# Fitting a minibinder to a Thiothrix DUF5329 protein

The target is a DUF5329 domain-containing protein from Thiothrix; the sequence used may be one domain of it. Its site combines a helical face rich in basic and aromatic side chains with nearby strands and loops. All structures and binding effects here are computed predictions, not laboratory measurements.

Target sequence: MQRRLGWVFGLWILWSVPAWASDYQQEIKHLLNYIKTTDCDYQRNGLTYTGSEAVVHVQRKYDYFQAKINSAEDFVRLCATKSELTGQAYQVQCPNQAKQTSAAWLLKELQQFRQ

Starting binder, 85 residues: DFRELKRALEETLGGFERMSPEERRRYARRFLEYFRRQARRNPRLAAIYETAAERLEQLLASDDDASILIFLFEFFELMERRLRR

Predicted complex (target, then binder):
């Protein structure tokens, strides 16, 4: 004889703010620190920057785009992907590694942070 | 003049919340004229200035004032770095 699972099963989802929604601000803070402390060269518009220089620019974009940002992925797309001046993708070159885009570099770190 | 435009924009970046959307767009249109003039005057760099002008036109056609201000800031930063060299 199978019992009914009951009506309560669907109610506990309705009011909780998902933990991942509250956590995206922590994810962005982690990514900003990851940029700030990197040994890699950050490259934009044909110029090379240290991590501590690059994070100042990325933080500025975050401040101006904040109303449009609802996830760490939005942060990467709007703040750390490409120049508003040239449309060129930001590049990162770590010691003894091939150059890669800033977006790929940060999204990989985001994936690792979430694990 | 470019130096006057740069100084005026730098002075107003600290007062960003006071700048109206119309004021931001007015300064941006001055830079659009500047980029087009530089593209005509400098054939070797014309593609760079033409690309910047095209992007600024696209930004002015949108309601994205934050992107316009970041565009201008990136230009000033690039110019400052070139002047230090």
């Amino acid at each position: 004889m199978q019992r009914r699972l009951g009506w309560v099963f669907g109610l506990w989802i309705l009011w909780s703010v998902p933990a991942w929604a509250s956590d995206y601000q922590q994810e962005i803070k982690h990514l900003l620190n990851y940029i700030k402390t990197t040994d890699c060269d950050y490259q934009r518009n044909g110029l090379t920057y240290t991590g501590s220089e690059a994070v100042v620019h990325v933080q500025r974009k975050y401040d101006y785009f904040q109303a449009k940002i609802n996830s760490a992925e939005d942060f990467v797309r709007l703040c750390a992907t490409k120049s508003e001046l040239t449309g060129q993708a930001y590049q990162v070159q770590c010691p003894n590694q091939a150059k890669q885009t800033s977006a790929a570099w940060l999204l990989k770190e985001l994936q690792q942070f979430r694990q | 003049d470019f130096r006057e435009l740069k100084r005026a924009l730098e002075e107003t970046l600290g007062g960003f919340e006071r700048m109206s959307p119309e004021e931001r767009r007015r300064y941006a249109r001055r830079f659009l004229e500047y980029f087009r003039r530089q593209a005509r005057r400098n054939p070797r760099l014309a593609a760079i200035y033409e690309t910047a002008a095209e992007r600024l036109e696209q930004l002015l056609a949108s309601d994205d004032d934050a992107s316009i201000l970041i565009f201008l800031f990136e230009f000033f930063e690039l110019m400052e770095r070139r002047l230090r060299r």

The binder's helix 4 lies across the site, and helix 3 meets the target loop around E84 and L85. Each round makes swaps in the parent, the best binder so far, and is judged against it. The parent stays unless a variant beats it.

## Helices 3 and 4 across the site

Does R55Y+R81E strengthen or weaken the predicted complex? It weakens it greatly. Y55 replaces the arginine's salt bridge to target E84 with hydrogen bonds to target K82 and E84. On helix 4, E81 pairs with target R44 but gives up a salt bridge to target E53 and packing on target L47. The binder also shifts, so neither swap can be singled out.

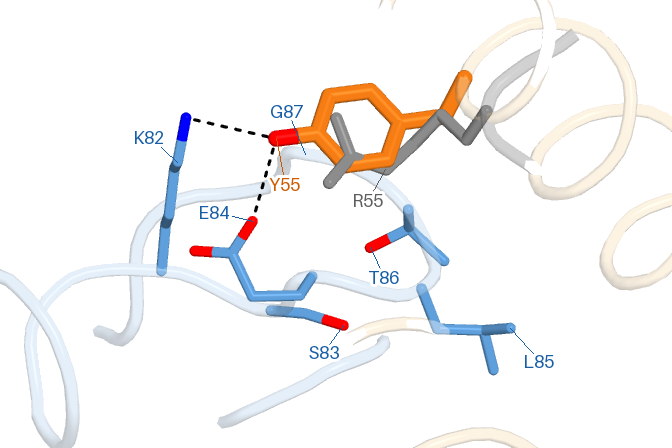
R55Y beside target K82 through G87, with the old side chain gray, the new one orange and the target's residues blue. Here and below, any dashes link polar atoms that lie close in one sampled model; the text goes by what most predictions agree on, which may be fewer bonds.

Is F16I+I70K a predicted gain, loss or wash? A large loss, with no reliable placement of the binder. F16, on helix 1, has no lasting target contact, but I70 nestles among target R60, K61, Y64, F65 and E84. A lysine there plausibly brings unwelcome charge to a partly basic patch.

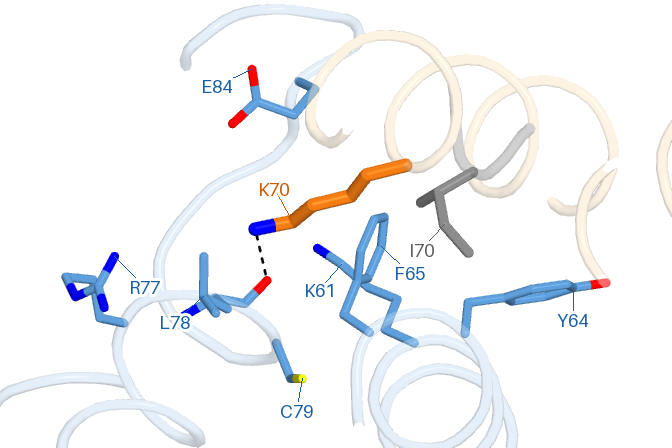
I70K near target K61, Y64, F65 and E84.

Is L59H expected to harm binding? No, it helps, and becomes the parent. The leucine on helix 3 only grazes target E84, whereas histidine rests against it and hydrogen-bonds to its backbone. That polar grip probably explains the gain, although binder E74 loses its hydrogen bond to target H57.

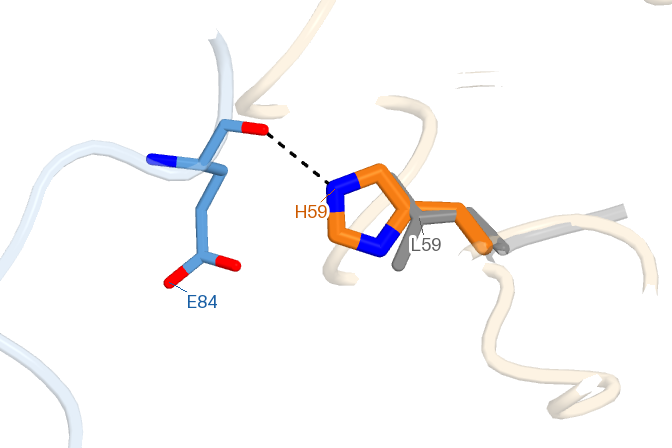
L59H beside target E84.

Is S67A+R81V likely to make the binder stickier? No, it is likely about unchanged. On helix 4, A67 settles against target F65, which serine only brushes. V81 keeps target L47 but lets go of target Y49 and the E53 salt bridge. The effects may cancel, or both may be small.

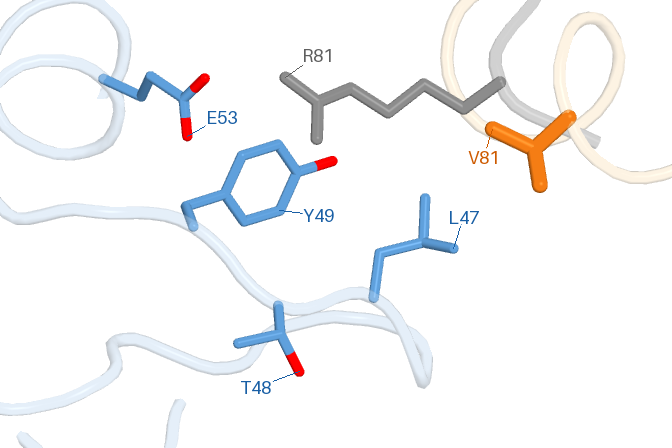
R81V with target L47, T48, Y49 and E53.

## The target loop from S83 to G87

Does E10L+E74D+L78I+R85E gain or lose predicted affinity? It loses a great deal. Binder positions 10 and 85 make no steady contact, and I78 still meets target L85. Binder E74 hydrogen-bonds to target S83, Y90 and the backbone of E84 and L85; D74 keeps only the E84 bond and pairs with target K61. Aspartate's shorter reach is a plausible cause, though it is not tested alone.

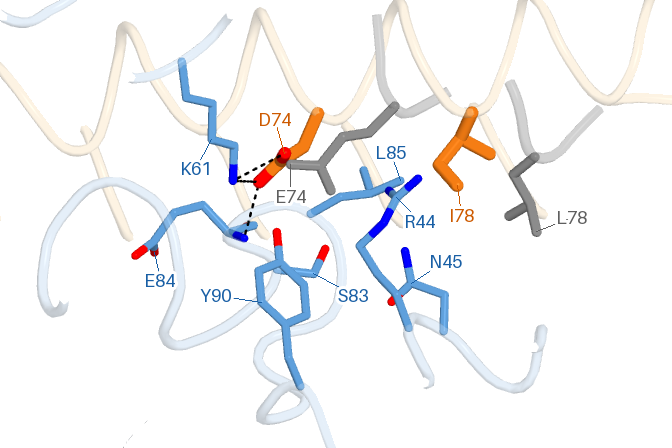
E74D+L78I among target R44, N45, K61, S83, E84, L85 and Y90.

Does D64N+F71I tend to improve or spoil modelled binding? It tends to spoil it. Neutral N64, in the loop before helix 4, loses the salt bridge to target K68. I71 still touches target E84 and L85, but binder H59 comes away from target E84. Either loss could contribute.

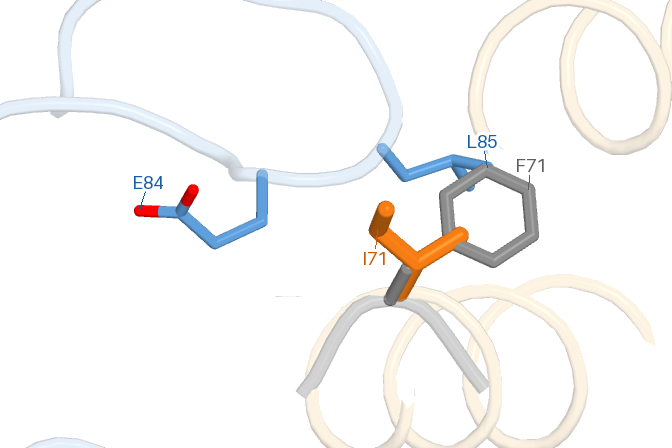
F71I against target E84 and L85.

Does T51I strengthen or weaken the predicted complex? It does neither. The threonine on helix 3 skims target L85, while isoleucine leans on target T86. This added packing apparently offers little.

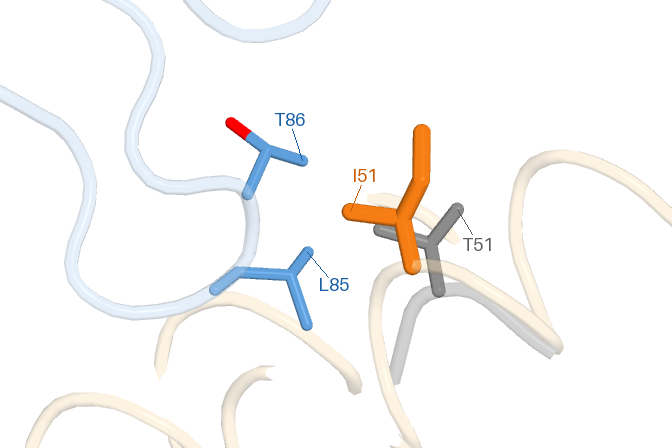
T51I beside target L85 and T86.

Is R55Q+S67A a gain, loss or wash in the model? A gain, and both swaps carry forward. In the parent, R55 sits near the positive charge of target K82. Glutamine removes that likely repulsion, keeps contact with target L85 and T86, and adds G87. A67 again meets target F65. Neither swap is tested alone, so they share the credit.

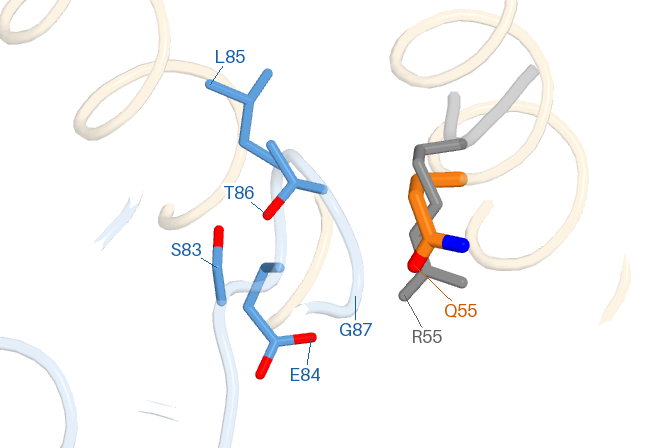
R55Q along target S83 through G87.

## Helix 4 and the loop leading into it

Is L69Y predicted to be deleterious? No, it is neutral. Leucine on helix 4 already lies against target Y64, and tyrosine keeps that contact while adding a hydrogen bond. The bond may be worth little more than the ones it replaces with water.

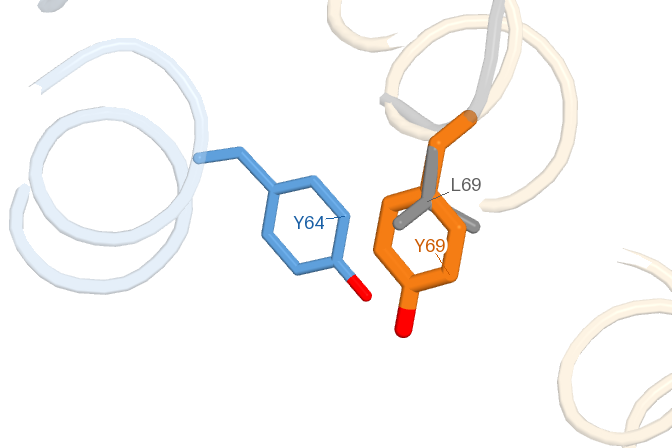
L69Y next to target Y64.

Is D64I+E74N+F75V+R82T likely to make the binder stickier? No, likely far less sticky, and no dependable complex emerges. The swaps remove the acid facing target K68, shorten and neutralize the side chain bonding to target N45 and S83, and shrink the one covering target L85. Binder R82 has no steady contact to lose.

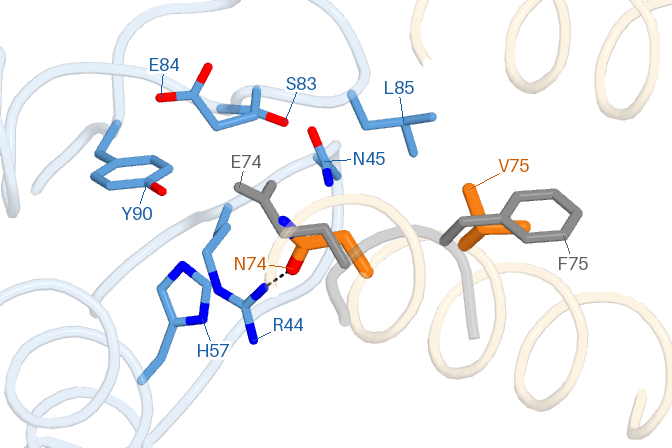
E74N+F75V near target R44, N45, H57, S83, E84, L85 and Y90.

Does E17N+D64E+A67M+L78F gain or lose computed affinity? It loses affinity. N17, on helix 1, gives up the glutamate's hydrogen bond and packing with target Y64. E64 keeps the salt bridge to target K68, while M67 extends to target E84 and F78 to target N45 and L85. The lost contact or the added bulk could be responsible.

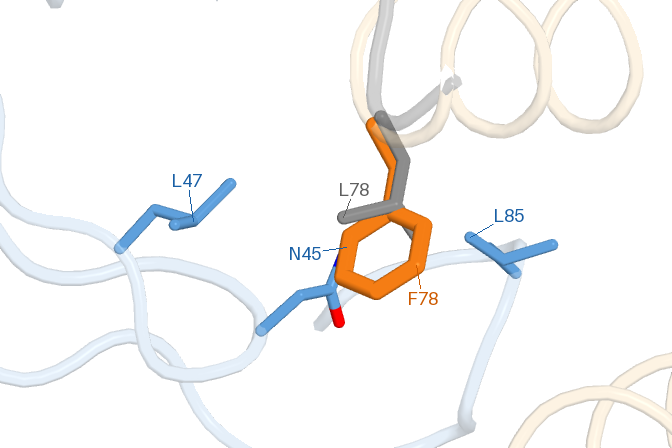
L78F among target N45, L47 and L85.

Does F71L improve or spoil predicted binding? It seems to do neither. Leucine covers target E84 and L85 as phenylalanine does, suggesting that this parent needs no aromatic ring there.

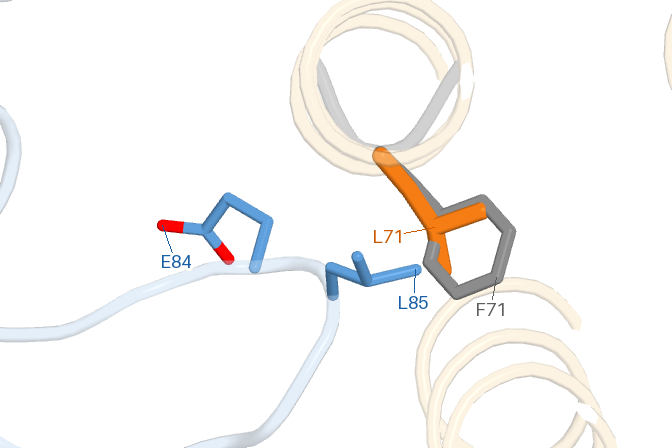
F71L against target E84 and L85.

Does D64R+F73T+F75D+L78E strengthen or weaken the modelled complex? It weakens it severely, leaving the binder's position uncertain. R64 puts a positive charge where aspartate pairs with target K68, and T73 removes the ring resting on target R60. Acids also replace the greasy side chains on target L85 and L47, where burying charge would probably be costly.

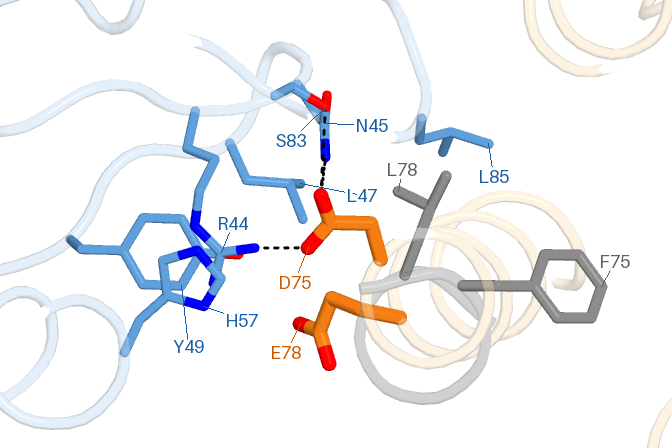
F75D+L78E near target R44, N45, L47, Y49, H57, S83 and L85.

Is E17F+H59N+E74V+R81T a predicted gain, loss or wash? A heavy loss, without a trustworthy arrangement of the chains. The replaced residues hydrogen-bond to target Y64, E84, N45 and S83, and R81 lies on target L47 and Y49. The side chains of F17 and V74 cannot make such bonds, but the blame cannot be divided.

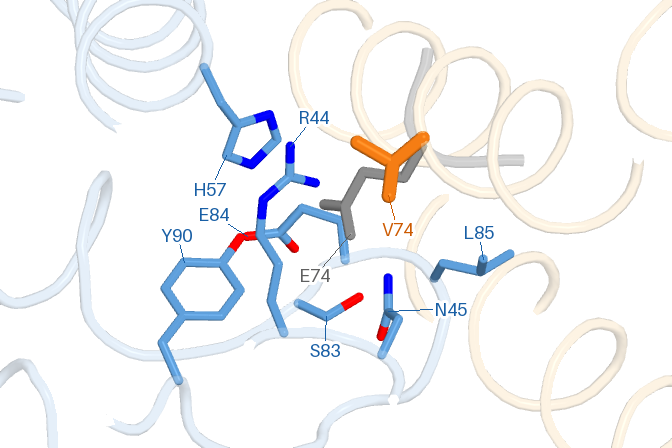
E74V laid onto the parent's pose, near target R44, N45, H57, S83, E84, L85 and Y90.

Is T51N+Q55T+E74A+R81M expected to harm binding? Yes, badly, and the model cannot seat the binder with confidence. The swaps alter helix 3's contacts with target L85 through G87 and the side chain on target L47 and Y49. A74 also removes the carboxylate that bonds to the target's loops, a likely contributor.

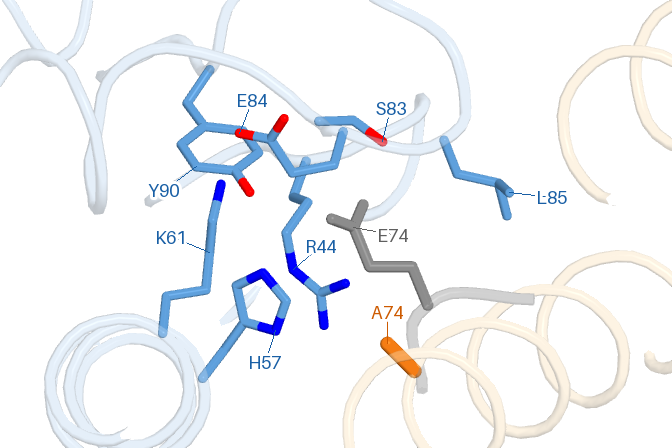
E74A near target R44, H57, K61, S83, E84, L85 and Y90.

## Around target R60 and L85

Is A8M+A52F+L69Y+F73R likely to make the binder stickier? Yes, likely stickier, and it becomes the parent. M8, on helix 1, makes no steady contact. F52, on helix 3, packs against target L85, which alanine hardly reaches, and Y69 spans target R60 and Y64. R73 keeps contact with target R60 despite their like charges. L69Y alone is neutral, so the gain probably involves the other swaps, perhaps through better burial of target L85.

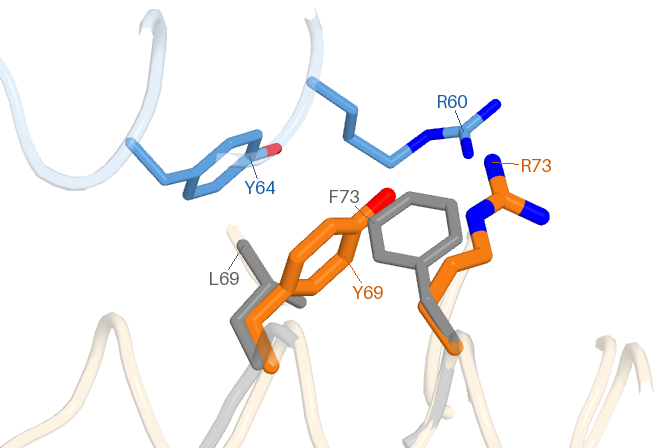
F73R+L69Y beside target R60 and Y64.

Does F71L+R73H gain or lose predicted affinity? It loses heavily. L71 retains target E84 and L85, and H73 exchanges the like-charge pairing with target R60 for a hydrogen bond, while binder L78 leaves target L47. These contacts do not explain so large a drop. Suspicion falls on R73H, although F71L's neutral result comes from an earlier parent.

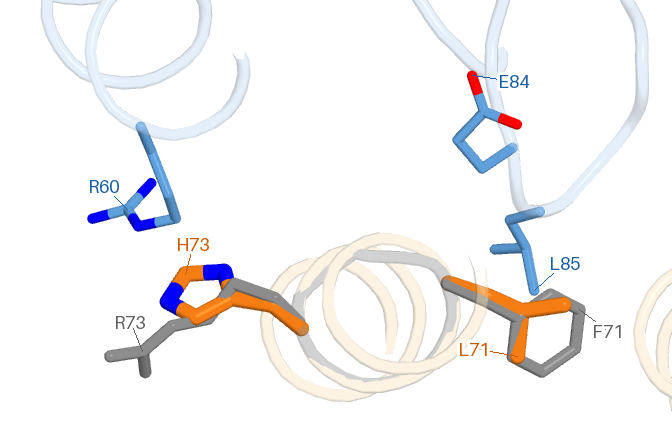
F71L+R73H with target R60, E84 and L85.

Does D64G+I70V+F71N+L78S improve or spoil computed binding? It spoils it markedly, and no convincing complex forms in the model. G64 cannot pair with target K68, and V70 offers less to target R60, K61 and Y64. Polar N71 and S78 replace nonpolar cover on target L85, probably compounding the loss.

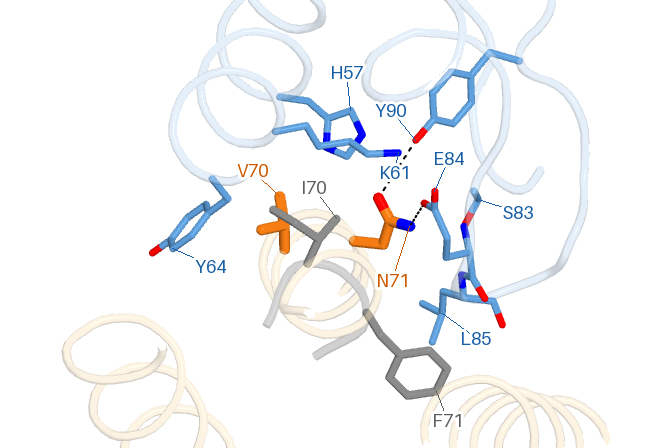
I70V+F71N near target H57, K61, Y64, S83, E84, L85 and Y90.

## What this target wants

The best design carries A8M+A52F+R55Q+L59H+S67A+L69Y+F73R. It is predicted to bind far better than the start, with a confidently modelled interface.

Its sequence: DFRELKRMLEETLGGFERMSPEERRRYARRFLEYFRRQARRNPRLAAIYETFAEQLEQHLASDDDAAIYIFLREFFELMERRLRR

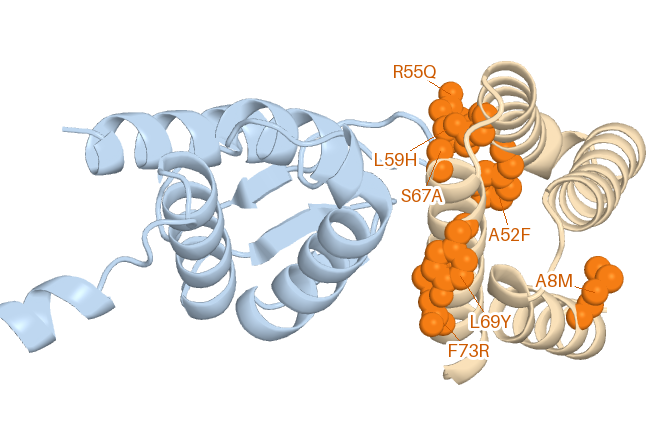
The whole final complex, with the target pale blue, the binder pale orange and side chains that differ from the start as orange spheres.

The predictions favor nonpolar cover for target L85, supplied by binder F52, F71, F75 and L78. On the target's helical face, they favor small A66 and A67 against F65, with binder I70 and a leucine or tyrosine at 69 against Y64. The long binder side chains R73 and R81 lie on target R60 and on target L47 and Y49, respectively.

Among polar contacts, the predictions favor binder H59 at the backbone of target E84, the only gain traced to a single swap. They also favor neutral Q55 beside that loop, E74 reaching target N45, S83 and E84, and D64 facing target K68. Binder E17 bonds to target Y64, and binder E77 pairs with target R44 and R60.

The changes to avoid are shortening or neutralizing binder E74, removing the acid at 64, placing charged or small polar groups at 70, 71, 75 or 78, and probably histidine at 73. These warnings all come from combined swaps, so each is an inference about its position.